An antibody Fv against a Bacillus oxidoreductase

The site on this Bacillus oxidoreductase, a member of the short-chain dehydrogenase/reductase family, mixes hydrophobic side chains with lysines, asparagines and acids. A binder has to cover the nonpolar surface without burying polar groups unpartnered. All structures and outcomes here are computed, with none measured by experiment.

Target sequence: MNKLKGKIALVTGASRGIGRSIALHLAQAGALVVVHYSKRKEEAESVVDQIKQDGGSAFAISADLSTFNGINKLYAMMVNLFKNI

Starting Fv: VH: EVQLQESGPSLVKPSQTLSLTCSVTGDSVSNIFSSWIRKFPGNKLEYMGYIKISGEIYYHPSLKSRISITRDTSKNQYYLQLNSVTTEDTATYYCASEILGVWGAGTTVTVSS VL: DIVLTQSPATLSVTPGDSVSLSCRASQSVSFNLHWYQQKSHESPRLLIKYADTLLSGIPSRFSGSGSGTDFTLSINSVETEDFGMYFCQQTSSDTLTFGGGTKLEIK

Numbering is sequential along each chain. Binder residues carry VH or VL, and unprefixed residues belong to the target. Each design is made from, and compared with, the best so far, called the template.

The first design is VL S92Y in CDR-L3, where the serine's backbone hydrogen-bonds to K83. According to the prediction, it makes the binder no better or worse at holding the target. The tyrosine only grazes K83, so its ring seems to add little.

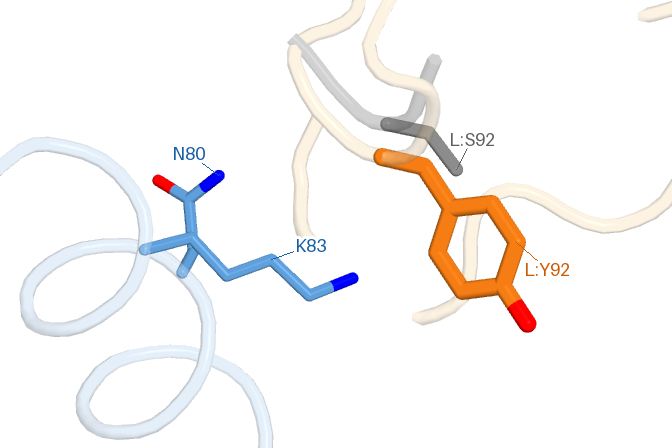
VL S92Y near N80 and K83, with the old side chain gray, the new one orange and target residues blue. Here and below, any dashes link polar atoms that lie close in one sampled model; a bond that most other predictions lack is treated as absent in the text.

Next come VL K49V and VL Y50D. The framework lysine rests on F59, while the CDR-L2 tyrosine covers F59, I61, M77 and N80 and hydrogen-bonds to N80. With both in place, predicted binding is far weaker than for the template. No reliable pose emerges. Trading a ring for a carboxylate on a hydrophobic patch is a likely cause, though neither replacement is tested alone.

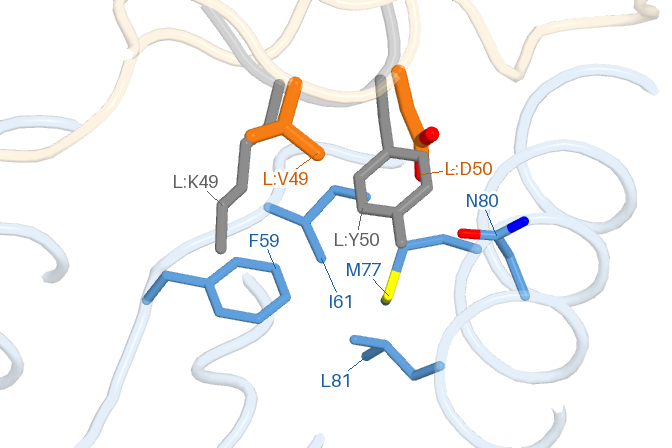
VL K49V and VL Y50D laid onto the template's pose, near F59, I61, M77, N80 and L81.

VL T53D replaces a CDR-L2 threonine lying against I61. The variant is predicted to enhance affinity and becomes the template. The aspartate keeps I61, hydrogen-bonds to the side chain and backbone of S62, and forms a salt bridge with K73, while the VL L54 backbone reaches K41. An acid probably suits this edge of the patch because donors and a positive charge are within reach.

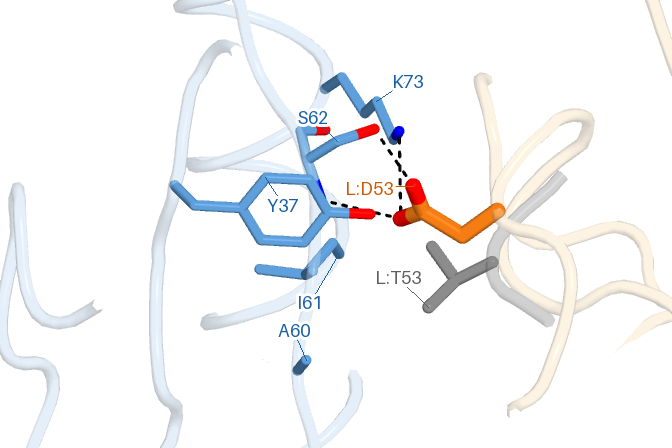
VL T53D with Y37, A60, I61, S62 and K73.

VH N31S and VH F33E alter CDR-H1 residues that contact K5 and N84, respectively. The pair is a computed gain for binding and is carried forward. Both new side chains merely brush those partners, VH I53 shifts from I85 to G6, and VL S92 loses its bond to K83. These contacts do not explain the gain, and neither replacement can be credited separately.

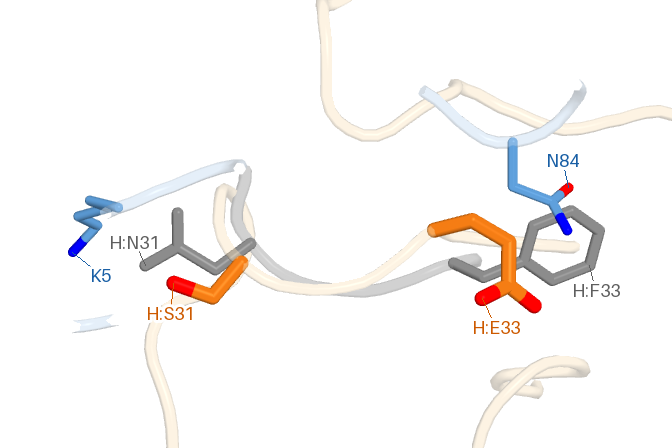
VH N31S and VH F33E with K5 and N84.

VL F31Y adds a hydroxyl to a CDR-L1 ring lying on N72, K73 and A76. If we introduce it, the model shows steady binding, and the template stays. Tyrosine covers the same residues, suggesting that the ring does the work.

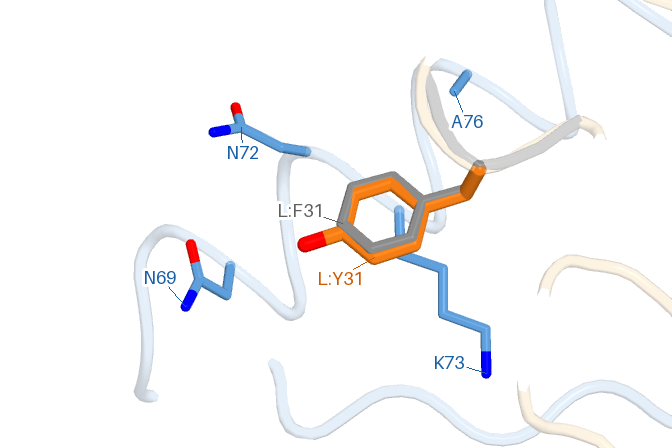
VL F31Y with N69, N72, K73 and A76.

VH L100V shortens a CDR-H3 leucine that just reaches L32. The binder is now expected to bind the target less readily. Valine has no lasting contact, and VH D27, VH I53 and VH I99 lose contacts with S57, G6 and L81, respectively. The leucine may help position the surrounding loops.

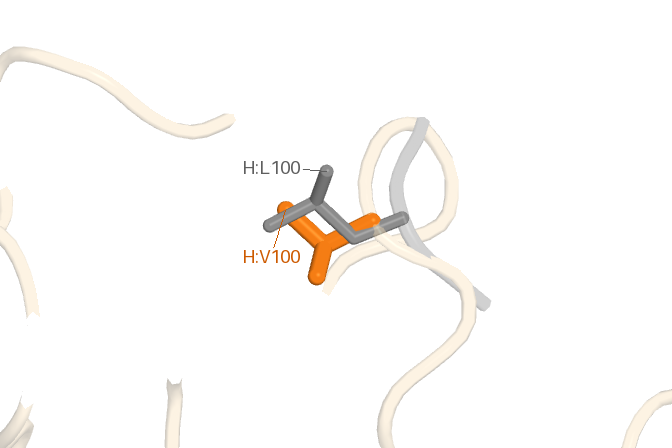
VH L100V, with the template laid onto the new pose and no target residue close enough to draw.

VL T91R replaces a CDR-L3 threonine that hydrogen-bonds to N80 and, through its backbone, to K83. According to the prediction, it makes the binder worse at holding the target. Only a backbone bond to N80 remains. Arginine is probably too long to stand in for the small hydroxyl, and it brings positive charge near K83.

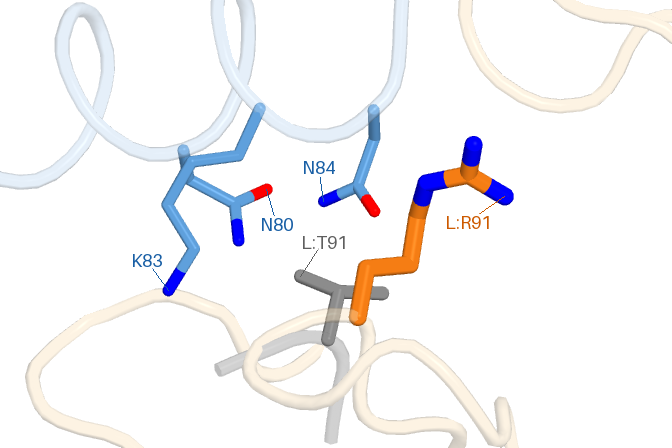
VL T91R with N80, K83 and N84.

VL F31D puts an acid in place of the ring on N72, K73 and A76. With it, modelled binding is far weaker than for the template, and no dependable pose is found. Since tyrosine is tolerated, this helix surface seems to need a broad ring more than a counter-charge for K73.

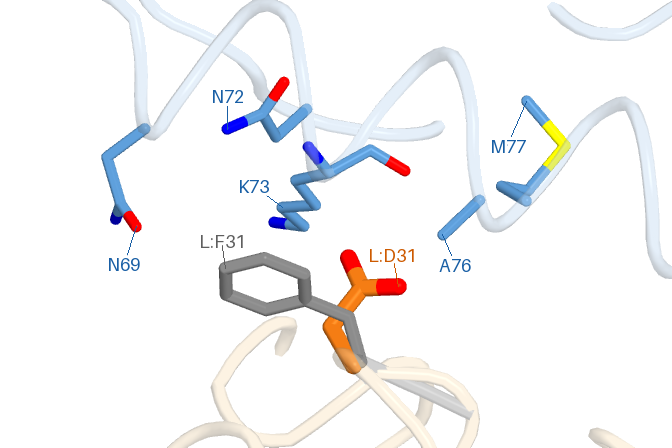
VL F31D laid onto the template's pose, near N69, N72, K73, A76 and M77.

VH S30R replaces a CDR-H1 serine that skims K5. The variant is predicted to preserve affinity and is not kept. Arginine only skims G6, as might be expected at the rim of the site.

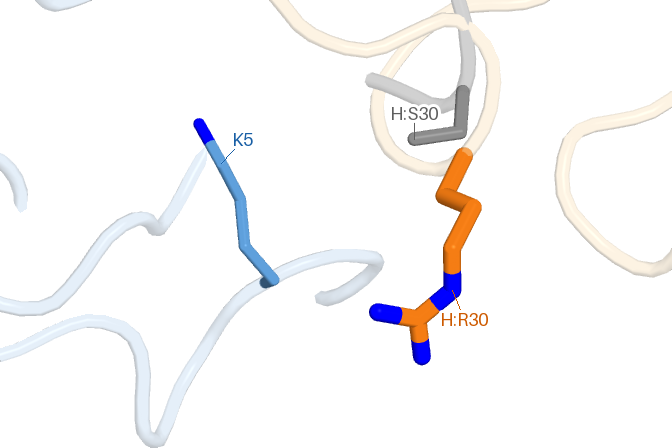
VH S30R with K5.

VL N32G removes a CDR-L1 side chain that sits against N80. It is a computed loss for binding. Glycine makes no lasting contact, and although VH E33 settles on N84 and VH E98 bonds to N80 and N84, these apparently do not make up for the lost packing or a more flexible loop.

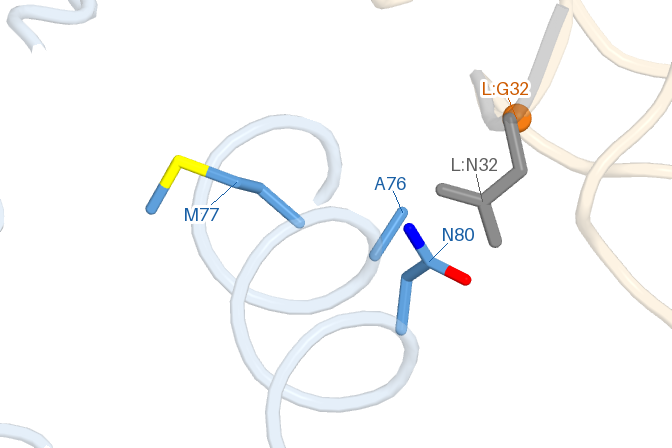
VL N32G with A76, M77 and N80.

VH I53Y is paired with VL F31N. The CDR-H2 isoleucine touches G6 and shares a backbone hydrogen bond with N84, and the phenylalanine lies on N72, K73 and A76. If we introduce both, the model shows far looser binding. The pose is too uncertain to read. Losing the ring fits the VL F31D result, but the bulkier VH tyrosine may also contribute.

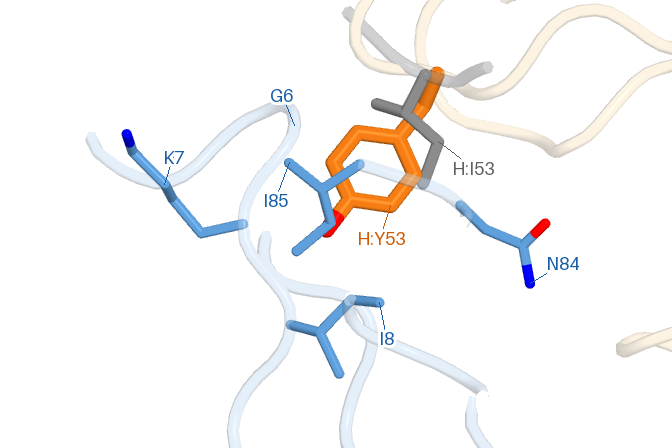
VH I53Y laid onto the template's pose, near G6, K7, I8, N84 and I85.

VH G26R and VL N32L replace a CDR-H1 glycine grazing G55 and the asparagine against N80. The binder is expected to bind the target as before, so the template stays. Arginine still only grazes G55. Leucine covers A76 and N80, but VL Y50 loses its hold on N80, so gains and losses may cancel.

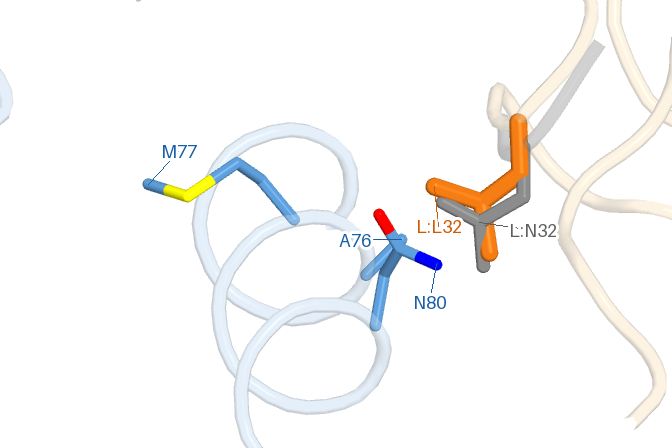
VL N32L with A76, M77 and N80.

VL S56E and VL S92N replace a CDR-L2 serine against E45 and a serine now in faint contact with N80 and K83. According to the prediction, they make the binder worse at holding the target. The asparagine's backbone bonds to K83, while the glutamate sits close to E45 and D49. Repulsion among these acids is the likelier cause, though it is not isolated.

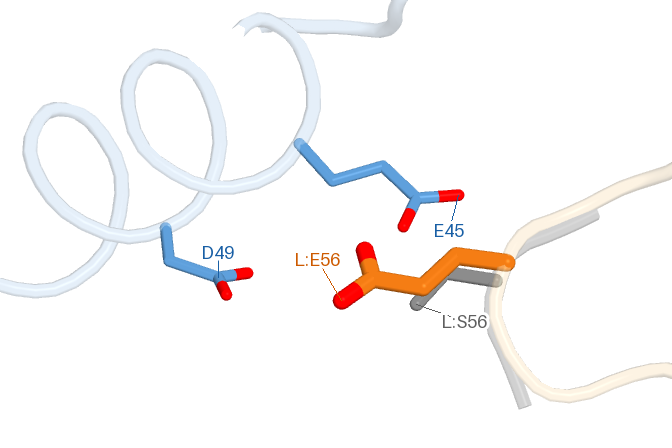
VL S56E with E45 and D49.

VL K49Y and VL S56K replace the framework lysine, which by now has no stable contact, and the same serine against E45. With both in place, predicted binding is far stronger, and this design becomes the template. The tyrosine rests on A60 and hydrogen-bonds to its backbone. The new lysine lies along E45 and D49 and forms a salt bridge with D49, while VL N32 and VL Y50 give up packing on N80. Matching the acidic helix and bonding to the strand both plausibly help, in unknown shares.

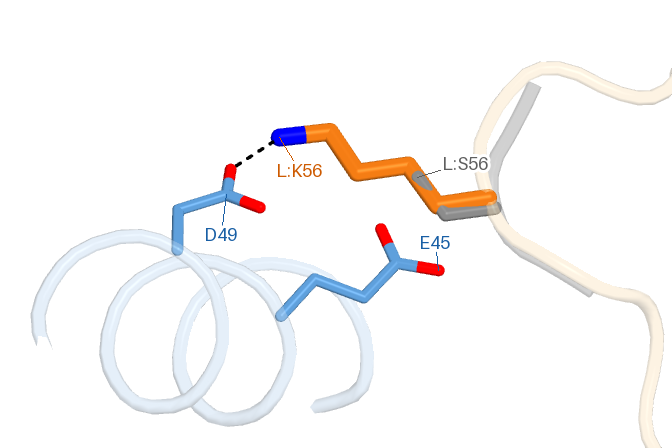
VL S56K with E45 and D49.

VH Y50S and VL N32Y replace a CDR-H2 tyrosine on N84 and the asparagine, which now touches A76 and bonds to its backbone. The variant is predicted to lower affinity sharply. Serine loses contact, and the new tyrosine covers A76 and N80 without the hydrogen bond. VH K52 and VH S54 lose bonds to the K83 and I85 backbones despite some new contacts nearby. Either the missing ring or the added bulk could be unsettling the target's C-terminal end.

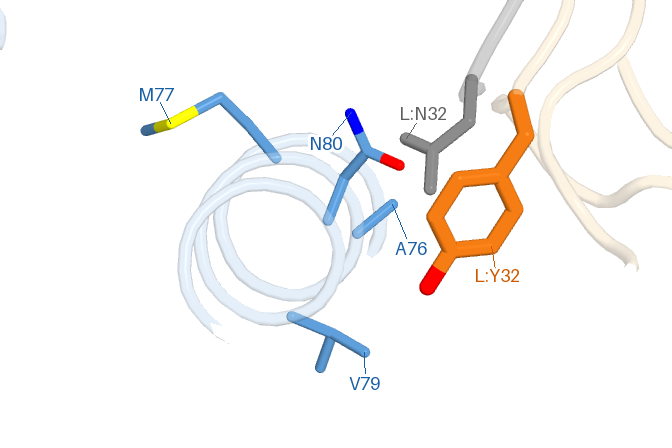
VL N32Y with A76, M77, V79 and N80.

VH D27L and VL S30R replace a CDR-H1 aspartate bonded to S57 and a CDR-L1 serine brushing N72 and A76. The pair is computed to be binding-neutral and is not kept. Leucine gives up the bond, arginine lies on Y75 and A76, and VL Y50 loses F59, which may amount to an even trade.

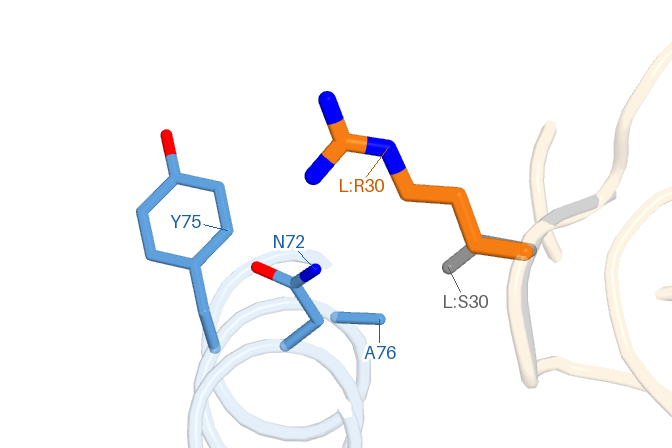
VL S30R with N72, Y75 and A76.

VH S31K and VL S93Y replace a serine skimming K5 and G6 and a CDR-L3 serine whose backbone bonds to K83. If we introduce them, the model shows steady binding, and the template stays. Lysine finds no lasting partner and tyrosine only brushes K83, suggesting that neither side chain matters much.

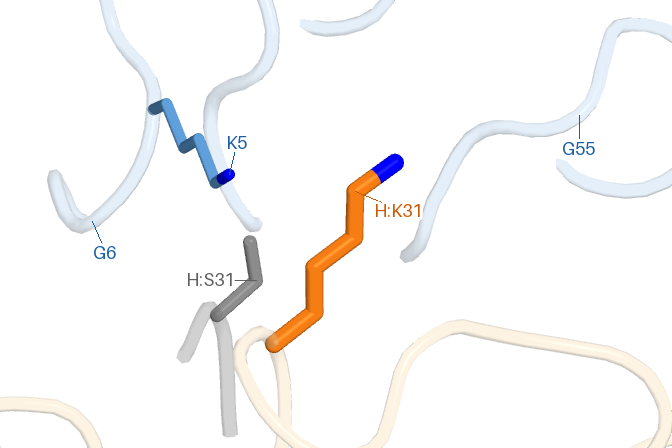
VH S31K with K5, G6 and G55.

The best design overall carries VH N31S, VH F33E, VL K49Y, VL T53D and VL S56K. It has a confidently modelled interface and is predicted to bind far better than the start.

Final Fv: VH: EVQLQESGPSLVKPSQTLSLTCSVTGDSVSSIESSWIRKFPGNKLEYMGYIKISGEIYYHPSLKSRISITRDTSKNQYYLQLNSVTTEDTATYYCASEILGVWGAGTTVTVSS VL: DIVLTQSPATLSVTPGDSVSLSCRASQSVSFNLHWYQQKSHESPRLLIYYADDLLKGIPSRFSGSGSGTDFTLSINSVETEDFGMYFCQQTSSDTLTFGGGTKLEIK

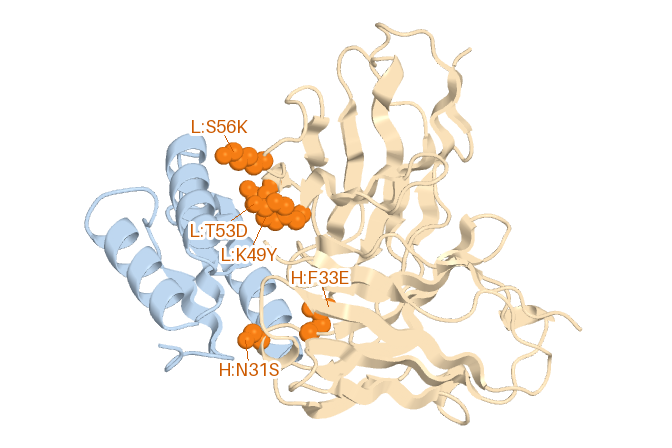
The final complex, with the target pale blue, the binder pale orange and side chains that differ from the start as orange spheres.

The predictions favor aromatic cover with well-placed charges around it. VL Y50 spans F59, I61 and M77, VL 31 needs a ring on the helix around K73, and VL 53 suits an aspartate reaching S62 and K73. Tyrosine at VL 49 and lysine at VL 56, facing A60 and the E45/D49 pair, are favored together, as are serine at VH 31 and glutamate at VH 33. The models also favor keeping the small hydroxyl of VL T91, a medium side chain at VL 32, VH L100, and the CDR-H2 contacts with K83, N84 and I85. They disfavor designs that swap interface rings for small polar groups, place an acid beside E45 and D49, or put arginine at VL 91, and they show little return from larger side chains at the loosely contacting rim.